Biochemist: The surface our antibody Fv covers spans helices, strands and loops of a BolA family protein from Halobacteria.

The target sequence is: MDSAEVEAQIESEIPDATATVSLPRTPDENHEDSHFAAVIVSPAFENKSLVEQHELVYDALGDAMTTEIHALEMKTYTPDEYDQTASVE

The starting design is: VH: QVQLVQSGAEVKKPGSSVKVSCKASGGSFSIYAMHWVRQAPGQGLEWMGEIFPKYGLTDYNQRFKGRVTITADESTSTAYMELSSLRSEDTAVYYCARALNPYYFGILDIWGQGTLVTVSS VL: DIVMTQTPLSLSVTPGQPASISCRSSQSLLNVFGSYSLHWYLQKPGQSPQLLIYEASNRASGVPDRFSGSGSGTDFTLKISRVEAEDVGVYYCMQHLEFVITFGQGTKLEIK

Here is the predicted structure of the unmutated complex.
Amino acid sequence: MDSAEVEAQIESEIPDATATVSLPRTPDENHEDSHFAAVIVSPAFENKSLVEQHELVYDALGDAMTTEIHALEMKTYTPDEYDQTASVE
Amino acid sequence: QVQLVQSGAEVKKPGSSVKVSCKASGGSFSIYAMHWVRQAPGQGLEWMGEIFPKYGLTDYNQRFKGRVTITADESTSTAYMELSSLRSEDTAVYYCARALNPYYFGILDIWGQGTLVTVSS
Amino acid sequence: DIVMTQTPLSLSVTPGQPASISCRSSQSLLNVFGSYSLHWYLQKPGQSPQLLIYEASNRASGVPDRFSGSGSGTDFTLKISRVEAEDVGVYYCMQHLEFVITFGQGTKLEIK
């Protein structure tokens, strides 16, 4: 999977989600394009703990999490939280 | 509240292997990355590798590739590090350390007490 | 591997005085989240390392506000506004921008 495919799967499975997926690090011979970083914004995260939010993302990726994705680093926000990060530093 | 308790000190001969355990208590195990870091006597810190137990995802420092194996047992909340083909320069204190955040692999927060491994003939 | 260089390697401070430790990386530590993947640890005598500062400037839980972190790009600083006896130990910076985590060589802080 590439970053755009990871974005599409997260956005298709999580209600009203916006996902921005990139590589966290430059690939090398031991770390090909299977390590991703994601910023995900969705109202589906409202009233959920950080653990619950991250579990939603991992669940959205399903079997890909071991077959095609070897690491996913993420930050999850509600829309209000994300607006606050853009407004206050 | 979360504690990491490591197995006891070991004395090993060159060419042998050592397997150090790290048991987590007081919190979730499977959703936090577990790292291994060693410290030779009077020296700094050297990262060896990590595991994300829920999916068995591992990553290793290439300096140890072929010699280090990191595993986890979710049923006992225990991570293991095995180092093979031991040499005298492998004499060190071996630490396990748990990531600060669930599902995020960096930032080593909680550390075990360390396990001294001495390699001598 | 990213090389982390700490200065000074040793520091002797009169209690109540400020202290400053520098950490330089061989490449920028800015990550894709817009944060710096640079963290500070203290290893007190006979103890395991403990997290002080994460992502350049955030104090870990329970860390006194006399500790602060700053910096950007390749140059980072840990400051202690007023050194206390309990601050004795070895300070390490650490990066996790690349796949391999690397530490600085350490700065030993002693009370004079």
């Amino acid at each position: 999977m590439d970053s755009a495919e990871v974005e599409a799967q997260i956005e298709s499975e999580i209600p009203d989600a916006t996902a921005t997926v990139s590589l966290p690090r430059t690939p090398d011979e031991n770390h090909e394009d299977s390590h991703f970083a994601a910023v995900i914004v969705s109202p589906a995260f409202e009233n959920k703990s950080l653990v619950e939010q991250h579990e939603l993302v991992y669940d959205a990726l399903g079997d890909a999490m071991t077959t095609e994705i070897h690491a996913l680093e993420m930050k999850t926000y509600t829309p209000d939280e994300y607006d606050q990060t853009a407004s206050v530093e | 509240q979360v504690q990491l308790v490591q197995s006891g000190a070991e004395v090993k001969k060159p060419g042998s292997s050592v397997k150090v355990s790290c048991k987590a208590s007081g919190g979730s195990f499977s959703i936090y990355a577990m790292h291994w870091v060693r410290q030779a006597p009077g020296q700094g810190l050297e990262w060896m590798g990590e595991i994300f137990p829920k999916y068995g995802l591992t990553d290793y420092n290439q300096r140890f590739k072929g010699r280090v194996t990191i595993t986890a047992d979710e049923s006992t909340s225990t991570a293991y590090m095995e180092l093979s083909s031991l040499r005298s320069e492998d004499t060190a204190v071996y630490y396990c350390a748990r990531a600060l955040n669930p599902y995020y692999f960096g930032i080593l927060d909680i550390w075990g007490q360390g396990t001294l491994v001495t390699v001598s003939s | 591997d990213i090389v982390m260089t700490q200065t000074p390697l040793s520091l002797s401070v009169t209690p109540g005085q400020p202290a400053s430790i520098s950490c330089r990386s061989s490449q920028s530590l800015l990550n894709v989240f817009g944060s710096y993947s640079l963290h500070w640890y203290l290893q007190k005598p006979g103890q395991s390392p403990q997290l002080l500062i994460y992502e350049a400037s955030n104090r870990a839980s329970g860390v006194p506000d006399r500790f602060s972190g700053s910096g950007s790009g390749t140059d980072f600083t840990l400051k202690i506004s007023r050194v206390e006896a309990e601050d004795v130990g070895v300070y390490y910076c650490m990066q996790h921008l690349e796949f391999v985590i690397t530490f600085g060589q350490g700065t030993k802080l002693e009370i004079k």

Structural biologist: The complexes are computed models, so every binding outcome is a prediction rather than a measurement. H: and L: mark the binder's heavy and light chains, target residues have no prefix, and numbering is sequential along each chain. Initially, the heavy chain mainly covers the helices, while the light chain meets strands and the Arg25 loop.

Biochemist: What does L:H96Y do in CDR-L3?

Structural biologist: It is predicted to be harmless, but no better. Histidine's backbone hydrogen bond to Arg25 gives way to a glancing contact. L:Glu98 also loses its bond to Arg25, and H:Phe52 leaves Tyr58. The starting design remains the current lead.

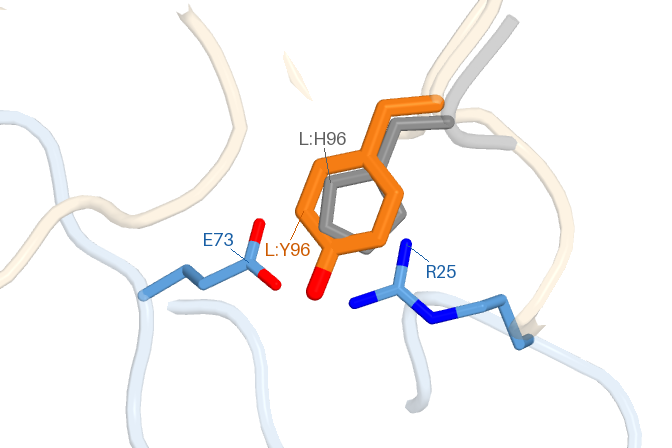
L:H96Y is shown near Arg25 and Glu73, with the old side chain gray, the new one orange and target residues blue. Here and below, any dashes link polar atoms that lie close in one sampled model; the text follows the consensus of the predictions, so the two can differ.

Biochemist: And L:V32Q, in CDR-L1?

Structural biologist: That mutant underperforms in silico. Valine rests against Pro24, and polar glutamine may suit that nonpolar ring less well, though the mutant cannot be placed reliably.

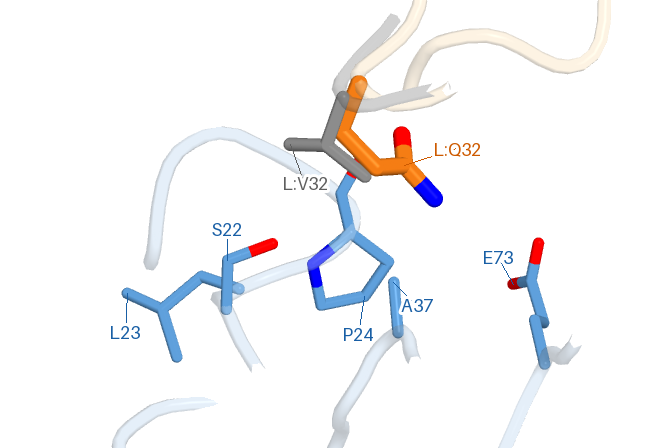
L:V32Q is shown with target Ser22, Pro24 and Ala37.

Biochemist: What about H:Y103L, L:F33L and L:E98D together?

Structural biologist: The calculation disfavors them. In the current lead, H:Tyr103 lies against helical His54, Glu55 and Tyr58, L:Phe33 covers strand residues Ala37, Val39 and Glu73 through Lys75, and L:Glu98 makes a backbone hydrogen bond to Arg25. The new geometry is uncertain, and no single edit can be blamed.

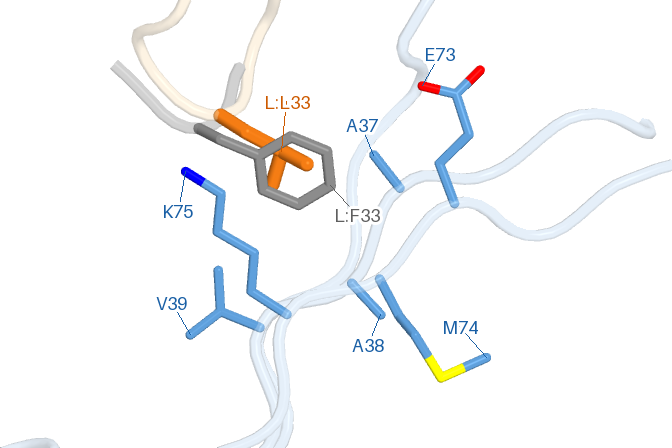
L:F33L is shown with target Ala37, Val39, Glu73 and Lys75.

Biochemist: How do H:Y103F, L:E55D and L:F99N fare?

Structural biologist: They are predicted to be harmful, and give no dependable pose. H:Tyr103 originally hydrogen-bonds to target Glu55, while L:Phe99 touches Arg25, His31 and His35. Removing the former's hydroxyl or the latter's ring could matter. L:Glu55 has no steady contact to lose.

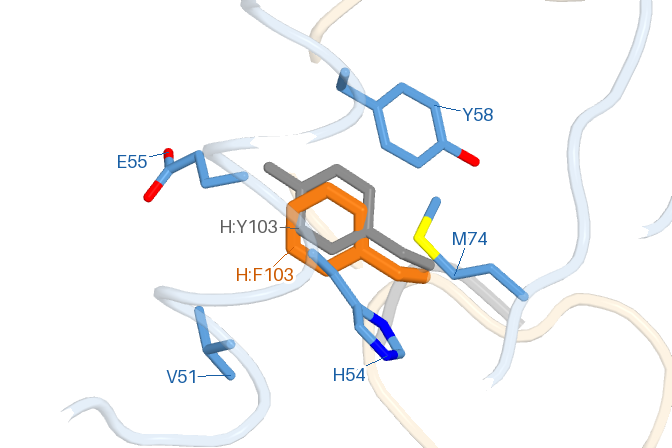
H:Y103F is shown with target His54, Glu55 and Tyr58.

Biochemist: What happens with H:F105W in CDR-H3?

Structural biologist: It ties with the current lead in silico. The larger ring keeps Ala71 and reaches Glu73. Elsewhere, L:Val32 gains Ala37 while H:Phe52 loses Tyr58. The edit is not kept.

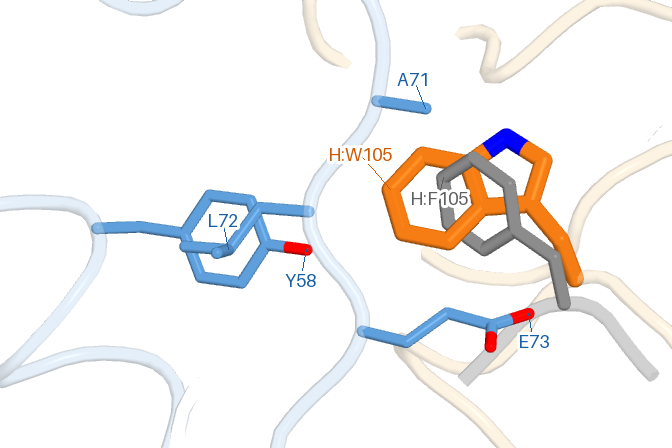
H:F105W is shown with target Ala71, Leu72 and Glu73.

Biochemist: And L:V32F?

Structural biologist: The calculation is indifferent, so valine stays. Phenylalanine exchanges Pro24 for Thr20, Ser22, Ala37 and Ala38, a broader footprint that brings no predicted advantage.

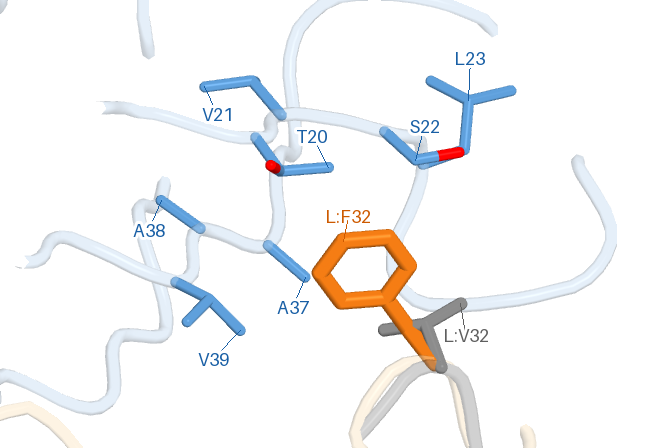
L:V32F is shown with target Thr20, Ser22, Ala37 and Ala38.

Biochemist: What comes of H:P102W, L:L97E and L:F99S?

Structural biologist: This mutant underperforms badly in silico. The original residues supply packing against Val51, a backbone hydrogen bond to Arg25, and aromatic contact around His35, respectively. Losing proline's rigidity, adding charge or removing the phenyl ring might each contribute, but the pose is too uncertain to say.

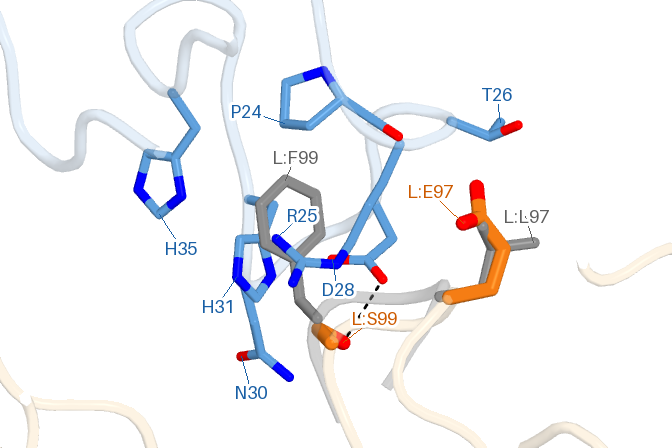
L:F99S and L:L97E are shown with target Arg25, His31 and His35.

Biochemist: How about H:F105Y?

Structural biologist: It is predicted to be neutral and is not adopted. Tyrosine meets Ala71 just as phenylalanine does, with no new partner for its hydroxyl.

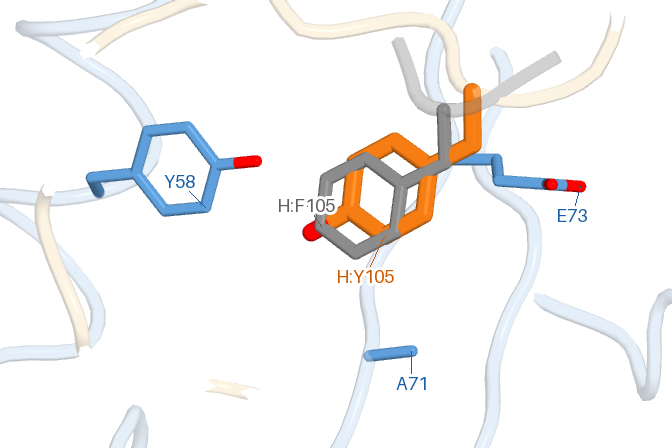
H:F105Y is shown with target Tyr58, Ala71 and Glu73.

Biochemist: What does H:Y103D do?

Structural biologist: It is strongly favored by the calculation, and this mutant becomes the current lead. Tyrosine sits against His54, Glu55 and Tyr58, whereas aspartate lies against Lys75 and makes a backbone hydrogen bond to it. H:Pro102 shifts from Val51 to His54, H:Ile31 and H:Lys54 gain Tyr58, and L:Phe33 loses Met74. My inference is that a small acidic residue suits the positive lysine while letting its neighbors settle onto the helix.

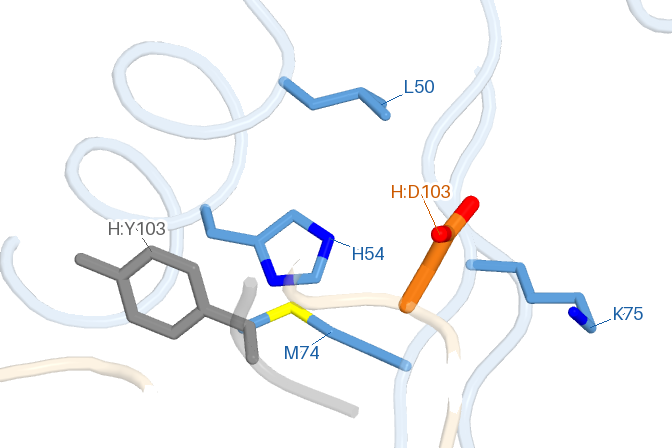
H:Y103D is shown with target Leu50, His54 and Lys75, the old binder overlaid on the new pose.

Biochemist: And H:F105E on that background?

Structural biologist: It makes little difference in silico, so phenylalanine stays. The ring now lies against Glu73 and Met74, while glutamate only grazes Glu73. H:Asp103 loses its bond to Lys75, but new helix contacts from H:Tyr32 and H:Pro102 may compensate.

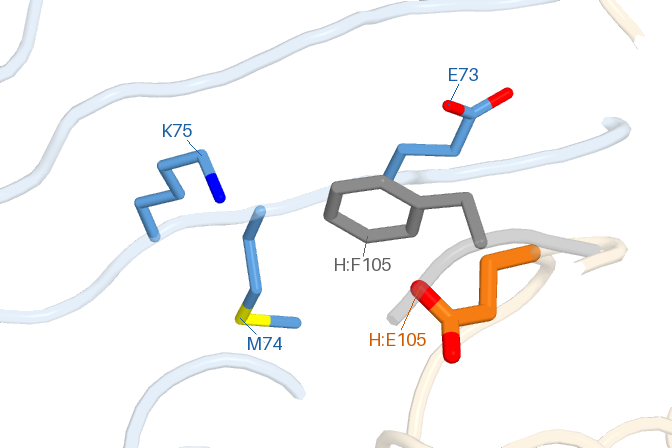
H:F105E is shown with target Glu73, Met74 and Lys75.

Biochemist: What about L:S35D, L:H96Y and L:L97V?

Structural biologist: This mutant outperforms the current lead in silico, and all three edits carry forward. L:Asp35, in CDR-L1, forms a salt bridge with Lys75, where serine has no lasting partner. The other two positions give up their backbone bonds to Arg25. H:Tyr104 gains a hydrogen bond to Lys75 as H:Asp103 loses its own, and H:Asp59 switches from His31 to His35. The salt bridge is a plausible cause, but no mutant isolates it.

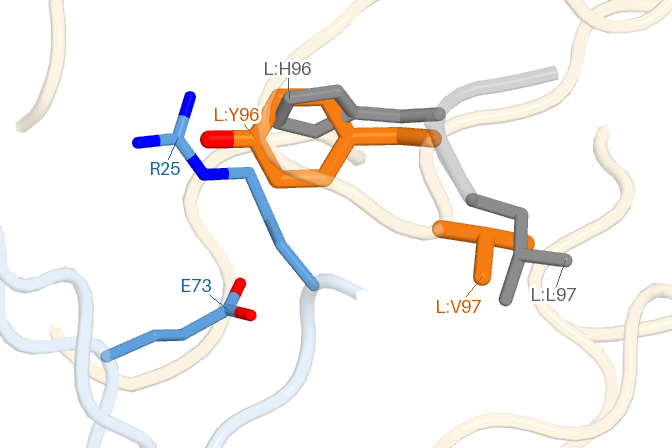
L:H96Y and L:L97V are shown with target Arg25 and Glu73.

Biochemist: How do H:D103I, H:F105S and L:F99L compare?

Structural biologist: They are predicted to be very harmful. Isoleucine still touches Lys75, but without a complementary charge. Serine loses H:Phe105's packing against Leu72 and Glu73 and its backbone bond to Glu73. Leucine keeps His35 and Glu73 but drops Pro24 and Ala71. These losses may add up.

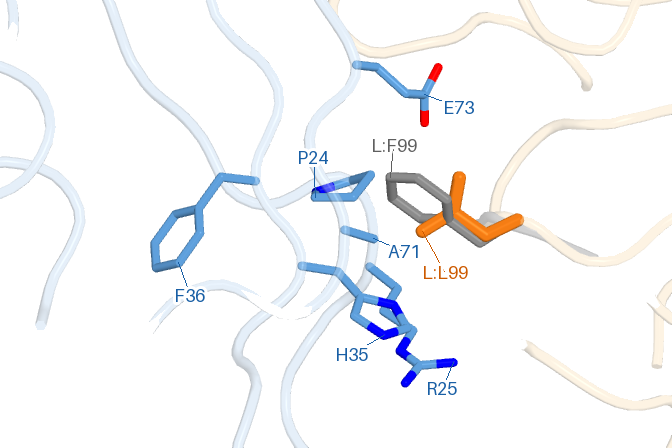
L:F99L is shown with target Pro24, His35, Ala71 and Glu73.

Biochemist: What does H:I31L do in CDR-H1?

Structural biologist: It is predicted to be harmless, with no gain, so isoleucine stays. Both nonpolar side chains rest on Val51 and Tyr58, and leucine also reaches Glu55.

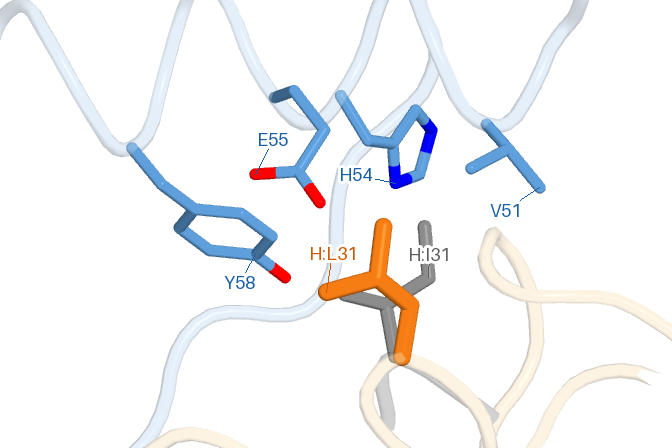
H:I31L is shown with target Val51, Glu55 and Tyr58.

Biochemist: And H:F52M, H:N101Y and H:D103Q?

Structural biologist: That combination is disfavored by the calculation. Methionine preserves the Tyr58 contact, but tyrosine only brushes Leu50, where asparagine packs. Glutamine meets Glu73 instead of Lys75, and H:Tyr104 loses its hydrogen bond to Lys75. Removing the acid beside that lysine may contribute.

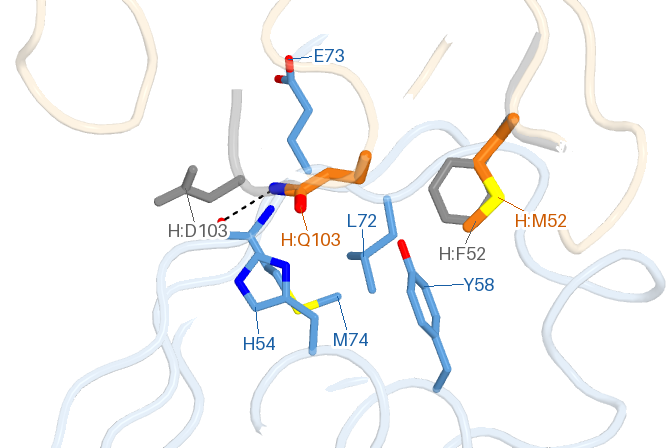
H:D103Q and H:F52M are shown with target Tyr58 and Glu73, the old binder overlaid on the new pose.

Biochemist: What about H:D59A, H:Y104E and L:V32F?

Structural biologist: This mutant roughly matches the current lead in silico and is not kept. Alanine gives up the hydrogen bond to His35, glutamate gives up the one to Lys75, and the L:Asp35 salt bridge goes too. L:Phe32 again trades Pro24 for a wider patch around Ala37, while H:Phe105 gains Met74 and Lys75. The extra packing may offset the lost polar bonds.

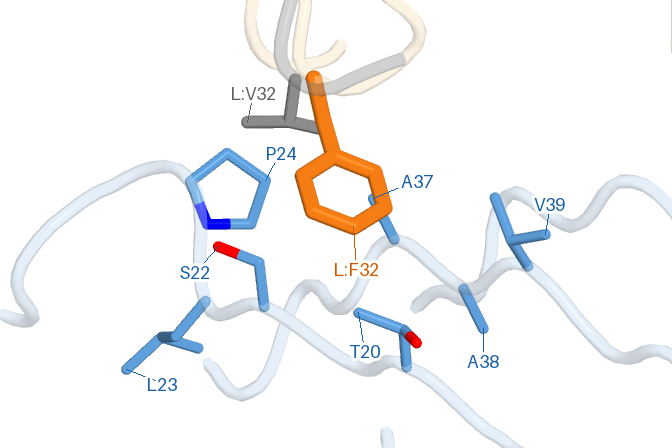
L:V32F is shown with target Ser22, Pro24, Ala37 and Ala38.

Biochemist: How do H:Y55F, H:T58G and H:D59Y fare in CDR-H2?

Structural biologist: They underperform in silico, and the direct contacts do not explain why. H:Phe55 keeps Tyr58, Met65 and Thr66, and H:Tyr59 still bonds to His35 while adding Ala71. Neither H:Thr58 nor glycine holds the target, though glycine might loosen the loop. Farther off, H:Tyr104 and H:Phe105 lose their hydrogen bonds.

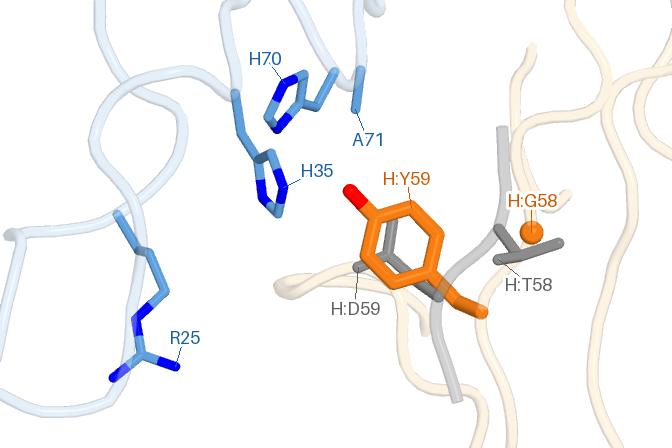
H:D59Y and H:T58G are shown with target His35, His70 and Ala71.

Biochemist: And H:I31R, H:Y55F and L:E98Q?

Structural biologist: The calculation strongly disfavors them. Arginine gains a salt bridge with Glu55 but abandons Val51 and Tyr58. H:Phe55 keeps tyrosine's contacts, and L:Gln98 replaces packing against Arg25 with a backbone hydrogen bond. Elsewhere, H:Asp103 leaves Lys75 and H:Asp59 returns from His35 to His31. The lost packing may outweigh the new bonds, though the edits cannot be separated.

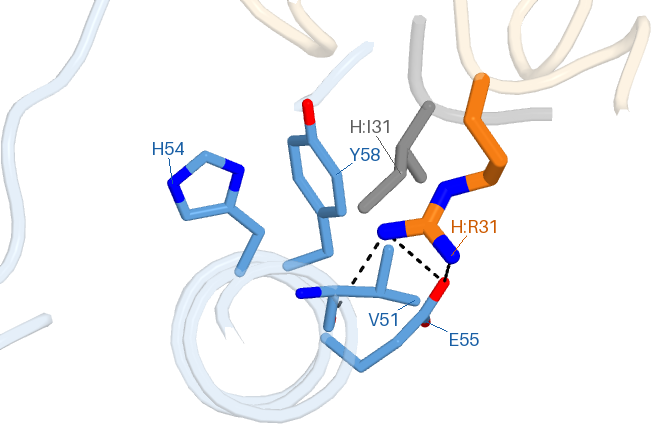
H:I31R is shown with target Val51, Glu55 and Tyr58.

Biochemist: Which design comes out best overall?

Structural biologist: The one carrying H:Y103D, L:S35D, L:H96Y and L:L97V. It far outperforms the start in silico, with a confidently modelled interface.

Its sequence is: VH: QVQLVQSGAEVKKPGSSVKVSCKASGGSFSIYAMHWVRQAPGQGLEWMGEIFPKYGLTDYNQRFKGRVTITADESTSTAYMELSSLRSEDTAVYYCARALNPDYFGILDIWGQGTLVTVSS VL: DIVMTQTPLSLSVTPGQPASISCRSSQSLLNVFGDYSLHWYLQKPGQSPQLLIYEASNRASGVPDRFSGSGSGTDFTLKISRVEAEDVGVYYCMQYVEFVITFGQGTKLEIK

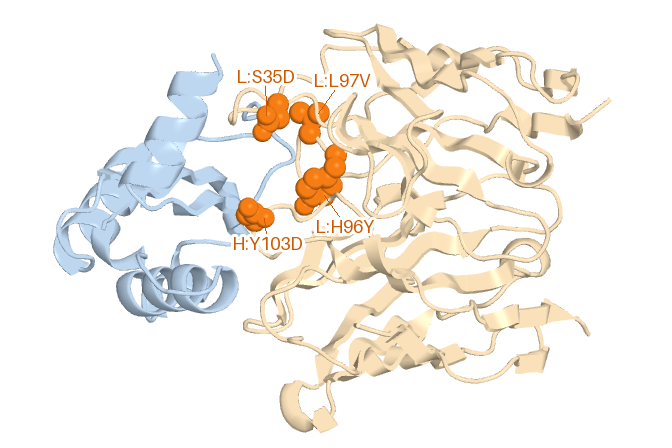
The final complex is shown with the target pale blue, the binder pale orange and side chains that differ from the start as orange spheres.

Biochemist: So what does this target want from a binder?

Structural biologist: The predictions favor acidic side chains near Lys75. H:Asp103 has the clearest support, while L:Asp35 arrives only as part of a group, and one mutant loses its salt bridge at no net cost. The favored design also covers the helices with nonpolar and aromatic groups: H:Ile31, H:Phe52 and H:Tyr55 gather around Tyr58, and H:Pro102 meets Leu50 and His54. Nearby, H:Lys54 pairs with Glu55. On the strands, L:Phe33, L:Phe99 and H:Phe105 supply rings around Glu73, although earlier leads tolerate tryptophan, tyrosine or glutamate in place of H:Phe105.

L:Val32 accepts phenylalanine, but the predictions argue against polar glutamine there. They also disfavor the combinations that remove H:Asp103, strip the ring from L:Phe33 or L:Phe99, or put arginine in place of H:Ile31. An extra contact or salt bridge alone does not ensure better predicted binding.